# Mutating a minibinder against a Chloroflexota protein

The target is a virulence factor domain-containing protein from a Chloroflexota bacterium.

Target sequence: MATLTVIWWRDIPAQVLARDGRRASKVVLHPRFQVAIDKAASRAGKRAYNDYIEEWRKVARACGDDLEAEVTAESERLEAEYDKHRLAELIQSGGVADGPALPPAHDETPRPRSNGRANGPAADAAEGTPA

Starting binder: DEESDAKLLRSIKFYASQVVRMMRNGNKEAKRVYKRAMRLVGRGDYREAVDVLDEFFEAMLEKKEANQ

Every structure and binding outcome here comes from computation, not experiment.

## Step 1

Problem: Do F to L at position 14, R to G at position 21 and K to W at position 64 weaken the starting binder?

Solution: Yes, predicted binding is weaker. Originally, binder F14 nestles against target A14, V28, Q34 and W56, binder R21 pairs with target D38, and binder K64 hydrogen-bonds to the backbone of target W56. The variant cannot be placed reliably, and no single mutation can be blamed. The starting design remains the parent, the best so far.

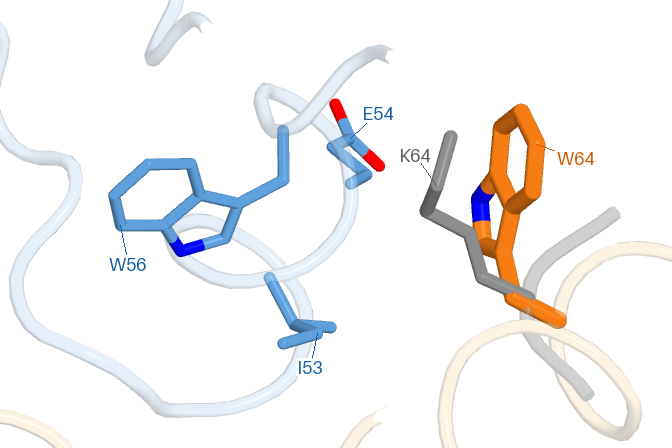
K to W at position 64, overlaid on the parent's pose, with the old side chain gray, the new orange, and target I53, E54 and W56 blue. In every panel, a dashed line is a polar contact in that particular model; some don't hold up in repeat predictions, and the text doesn't count them.

## Step 2

Problem: Describe the consequence of R to K at position 10, S to H at position 17 and E to D at position 62.

Solution: A large predicted improvement. Binder K10 hydrogen-bonds to the backbone of target V28, where arginine only grazed target P31. Binder H17 keeps serine's hydrogen bond to target Q34 and also reaches target D38. New salt bridges join binder D62 to target K58 and binder E58 to target R19. The credit cannot be divided, and all three mutations enter the parent.

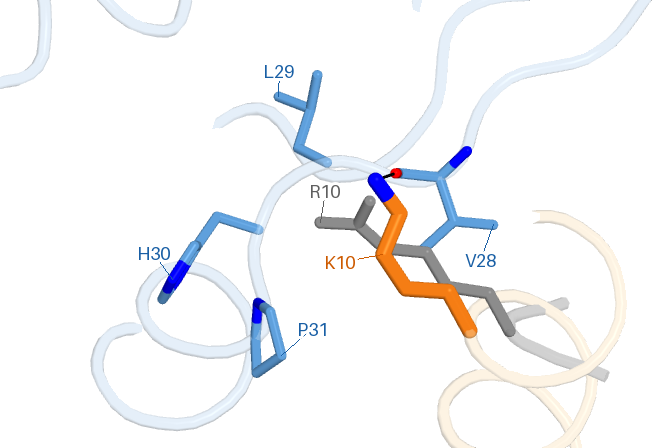
R to K at position 10, near target V28 and P31.

## Step 3

Problem: What is the effect of D to W at position 62?

Solution: Negative for predicted binding. Uncharged tryptophan gives up the salt bridge to target K58 and finds no lasting partner. New packing of binder K64 against target I53 apparently cannot compensate.

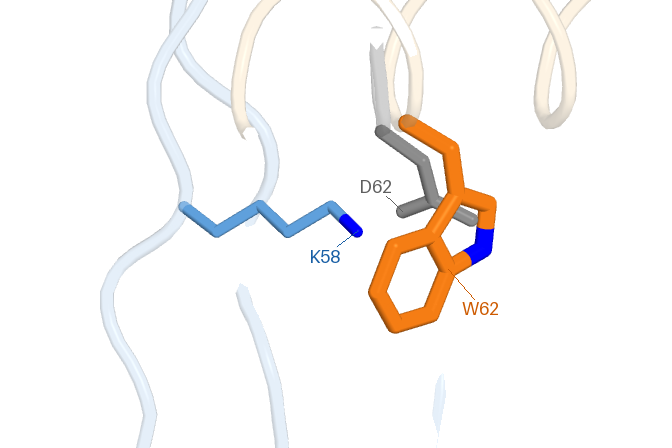
D to W at position 62, near target K58.

## Step 4

Problem: With H to F at position 17, is binding tightened or loosened?

Solution: Greatly loosened, by prediction. Phenylalanine lies against target Q34 and D38 but cannot hydrogen-bond to them as histidine does. This polar patch seems to need more than a ring.

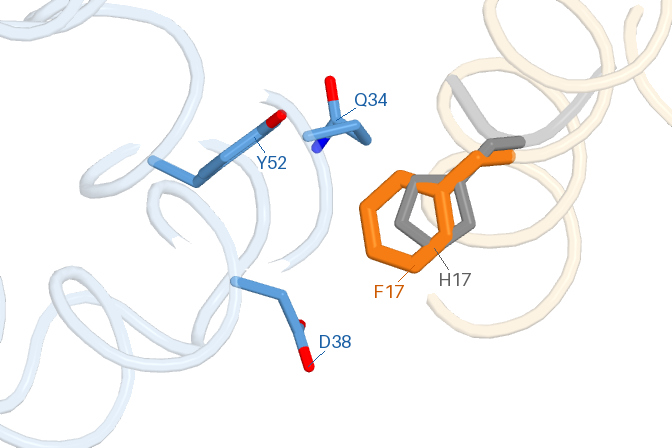
H to F at position 17, near target Q34 and D38.

## Step 5

Problem: Should E to K at position 3, H to S at position 17 and D to A at position 62 leave binding intact, or change it?

Solution: Expect a change, much for the worse. Binder position 3 has no stable contact either way. Serine only brushes target Q34, and alanine loses the salt bridge to target K58. Binder R21 and E58 also lose their respective links to target R47 and R19. Retaining binder K10 does not offset the combined losses.

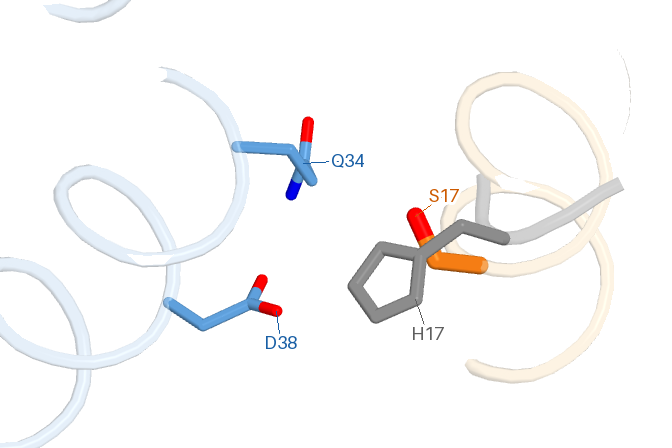
H to S at position 17, near target Q34 and D38.

## Step 6

Problem: Does R to Y at position 21 weaken the binder?

Solution: No, predicted binding is about unchanged. The salt bridge to target D38 goes, but tyrosine still hydrogen-bonds to target R47 and rests against target Y52, suggesting that the charge is replaceable. The parent keeps arginine.

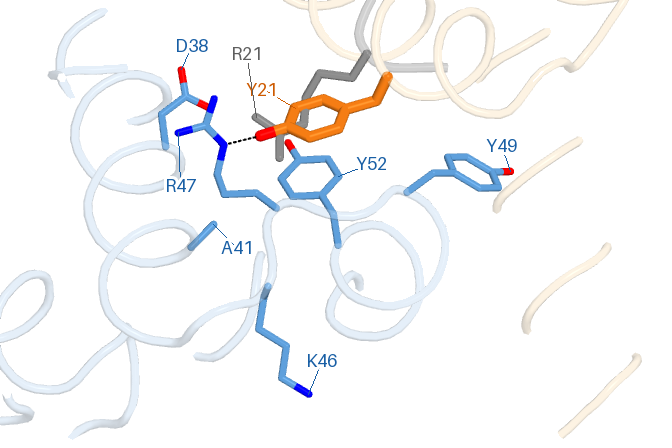
R to Y at position 21, near target D38, R47 and Y52.

## Step 7

Problem: Describe the binding consequence of K to M at position 10.

Solution: Essentially none is predicted. A hydrogen bond to the backbone of target V28 gives way to nonpolar contact with target P31, apparently an even trade. Lysine stays.

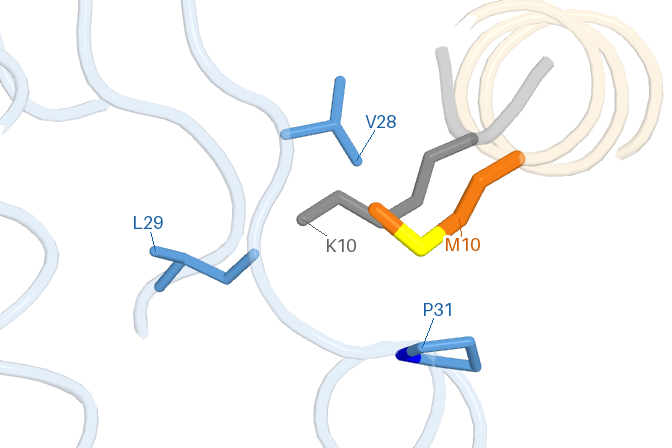
K to M at position 10, near target V28 and P31.

## Step 8

Problem: What is the effect of R to D at position 21?

Solution: Strongly negative for computed binding. Short aspartate loses the links to target D38 and R47 and only skims target Y49 and Y52. Its negative charge may also repel target D38.

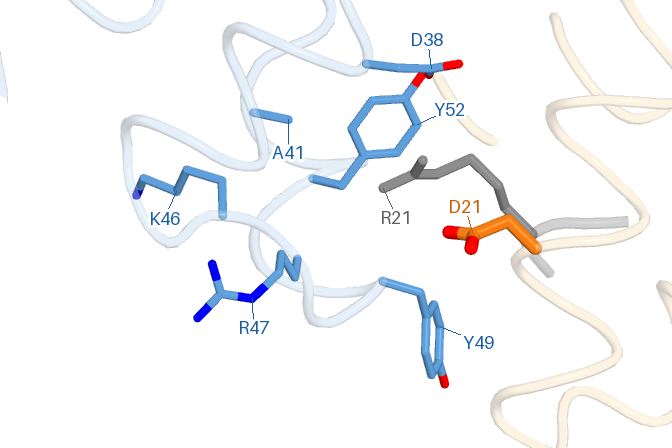
R to D at position 21, near target D38, R47, Y49 and Y52.

## Step 9

Problem: With Q to N at position 18, R to V at position 21 and K to Y at position 64, is binding tightened or loosened?

Solution: Much loosened, as modelled. Asparagine keeps glutamine's partners, but valine retains only packing against target Y52. Tyrosine hydrogen-bonds to target E54 instead of the target W56 backbone, and binder H17 loses its hydrogen bond to target Q34. Each mutation's share is unknown.

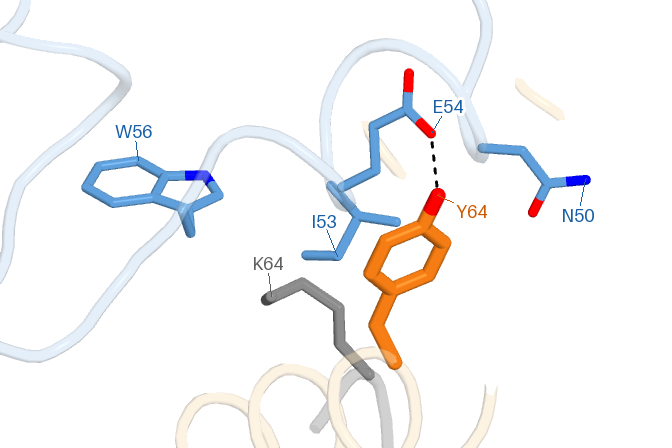
K to Y at position 64, near target I53, E54 and W56.

## Step 10

Problem: Should F to S at position 57 leave binding intact, or change it?

Solution: Expect a change, far for the worse. Small, polar serine removes the ring that lies against target W56. That loss is a plausible cause, although the variant's placement is too uncertain to confirm it.

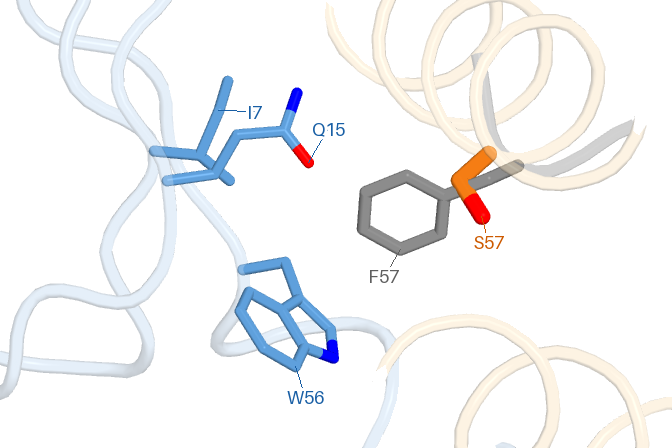
F to S at position 57, near target I7, Q15 and W56.

## Step 11

Problem: Does F to W at position 57 weaken the binder?

Solution: No, predicted binding is stronger. Tryptophan preserves aromatic packing with target W56, and its ring NH adds a hydrogen bond to target Q15, which probably helps. Binder K64 also gains contact with target I53. This variant becomes the parent.

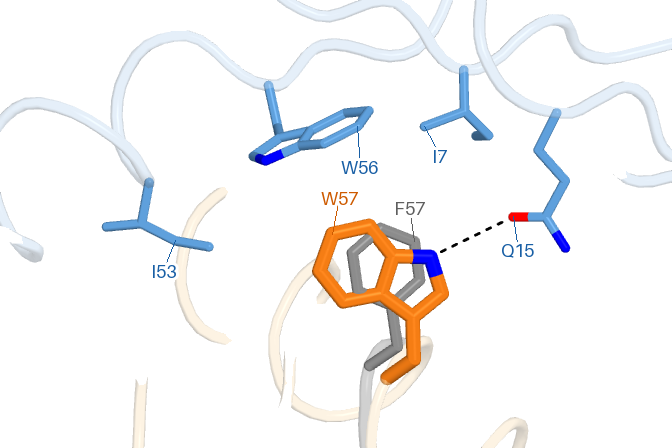
F to W at position 57, near target Q15 and W56.

## Step 12

Problem: Describe the binding consequence of L to D at position 8.

Solution: A predicted improvement. Neither side chain steadily touches the target, so direct contacts do not explain it, although binder E65 now settles against target K58. The mutation joins the parent.

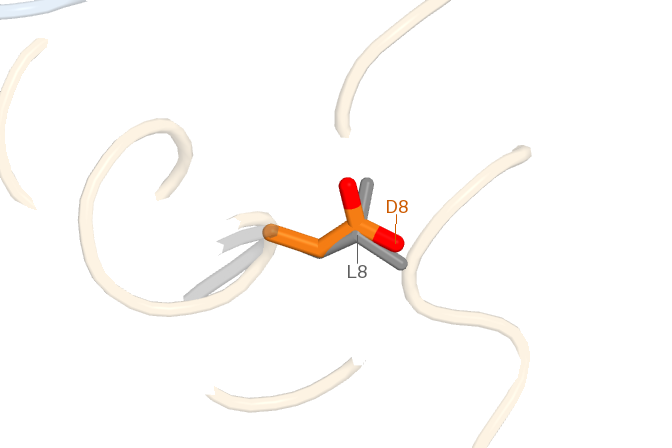
L to D at position 8, with no target residue close enough to draw.

## Step 13

Problem: What is the effect of Q to N at position 18 alone?

Solution: Negative for modelled binding. Both amides hydrogen-bond to target Q34 and Y52, so the partners do not explain it. Perhaps the shorter asparagine reaches them with poorer geometry.

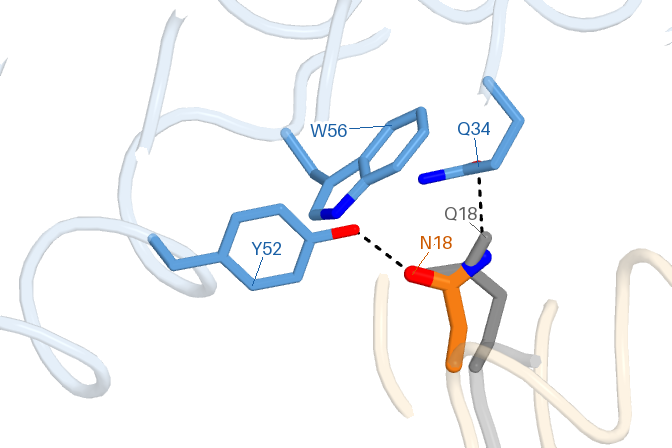
Q to N at position 18, near target Q34 and Y52.

## Step 14

Problem: With Q to Y at position 18, is binding tightened or loosened?

Solution: Sharply loosened, by prediction. Hydrogen bonds to target Q34 and Y52 give way to packing against them and target W56. Binder F14 loses contact with target W56, possibly crowded out by the new ring.

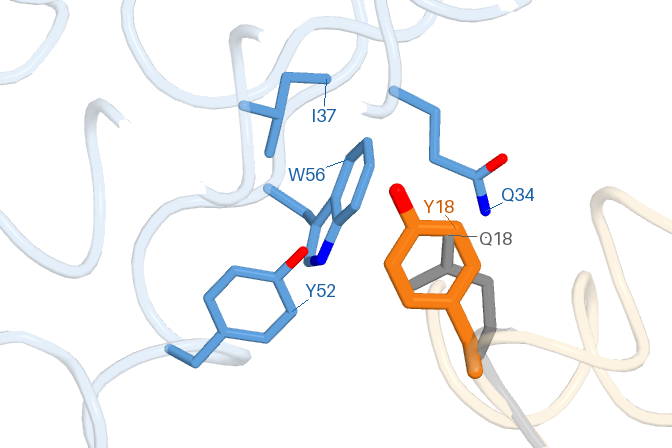
Q to Y at position 18, near target Q34, Y52 and W56.

## Step 15

Problem: Should R to W at position 21 leave binding intact, or change it?

Solution: Expect a change for the worse. Tryptophan lies against target R47, Y49 and Y52 but loses the salt bridge to target D38 and the hydrogen bond to target R47. Since tyrosine is tolerated in step 6, some polar link seems to matter.

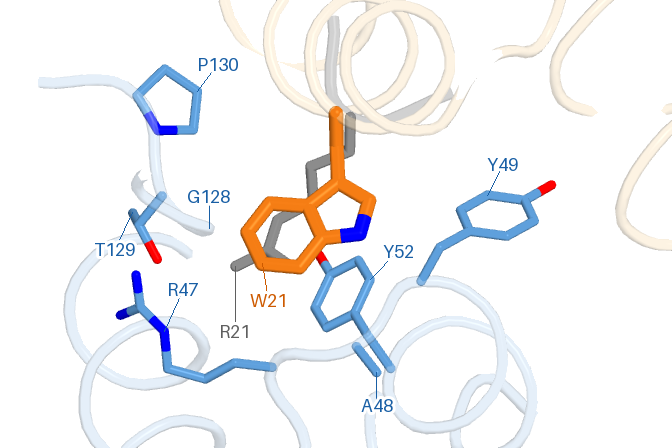
R to W at position 21, near target R47, Y49 and Y52.

## Step 16

Problem: Do F to Y at position 14, Q to N at position 18 and E to D at position 65 weaken the binder?

Solution: Yes, predicted binding is far weaker. Binder Y14 gains a hydrogen bond to target Q15 while binder W57 loses its own, suggesting competition. Binder D65 hardly reaches target K58, and binder H17 stops hydrogen-bonding to target Q34. Binder N18, unfavorable alone, probably contributes.

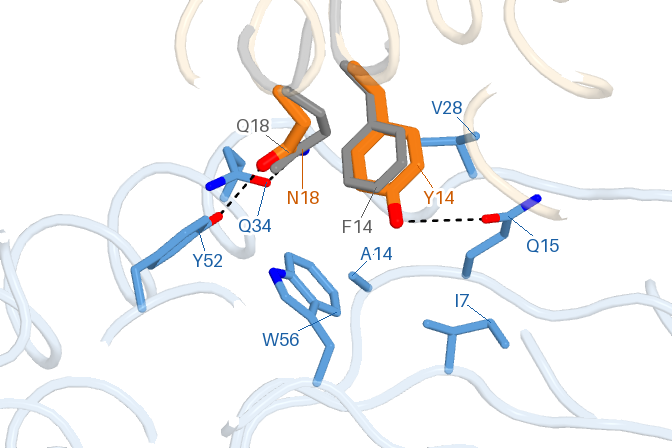
F to Y at position 14 and Q to N at position 18, near target Q15, Q34 and W56.

## Step 17

Problem: Describe the consequence of A to G at position 16, Q to N at position 18 and E to D at position 65.

Solution: A large predicted decline. Again, packing against target K58 fades and binder H17 loses its hydrogen bond to target Q34, hinting at the mutations shared with step 16. Binder position 16 has no lasting target contact, though glycine may destabilize the first helix.

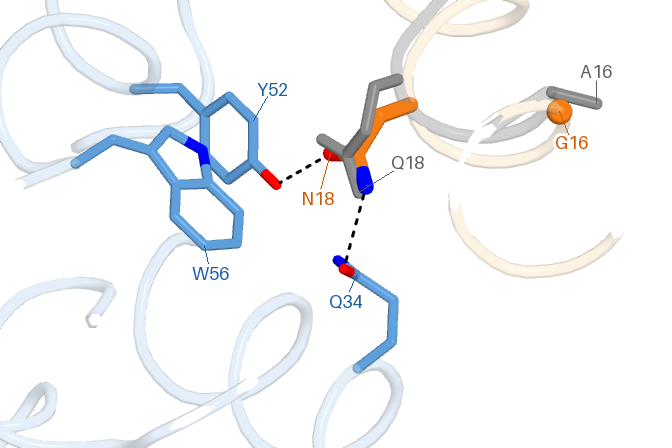
Q to N at position 18 and A to G at position 16, with target Q34, Y52 and W56.

## Step 18

Problem: What is the effect of S to R at position 11?

Solution: Negative for predicted binding. Serine merely grazes target V28. Arginine packs against target V28 and K26, but repulsion from that lysine's positive charge probably outweighs the added contact.

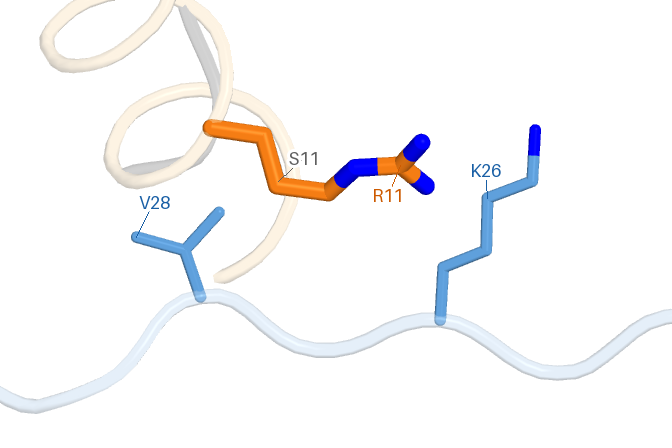
S to R at position 11, near target K26 and V28, with the parent overlaid on the new pose.

## What the target wants

The best design comes from step 12 and is predicted to bind far better than the start. It carries D8, K10, H17, W57 and D62.

Final binder: DEESDAKDLKSIKFYAHQVVRMMRNGNKEAKRVYKRAMRLVGRGDYREAVDVLDEFWEAMLDKKEANQ

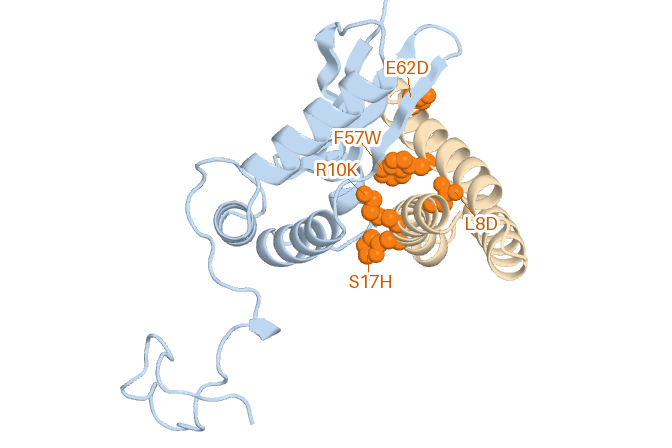
The final complex, with the target pale blue, the binder pale orange and mutated side chains as orange spheres.

On the binder's first helix, the predictions favor hydrogen-bonding H17 and Q18 facing target Q34, D38 and Y52, alongside nonpolar packing by binder F14. Position 21 suits arginine or tyrosine, which both pack and hydrogen-bond, while position 10 accepts lysine or methionine. Aspartate is preferred to leucine at position 8, for unclear reasons.

On the third helix, they favor an aromatic at position 57, preferably tryptophan, against target W56 and Q15. Acidic binder D54, E58 and D62 complement the target's basic R19, K26 and K58.

The predictions argue against replacing hydrogen bonds with bulk at positions 17, 18 and 21, shortening side chains at 18 or 57, removing the acid at 62, or placing like charges near target D38 or K26.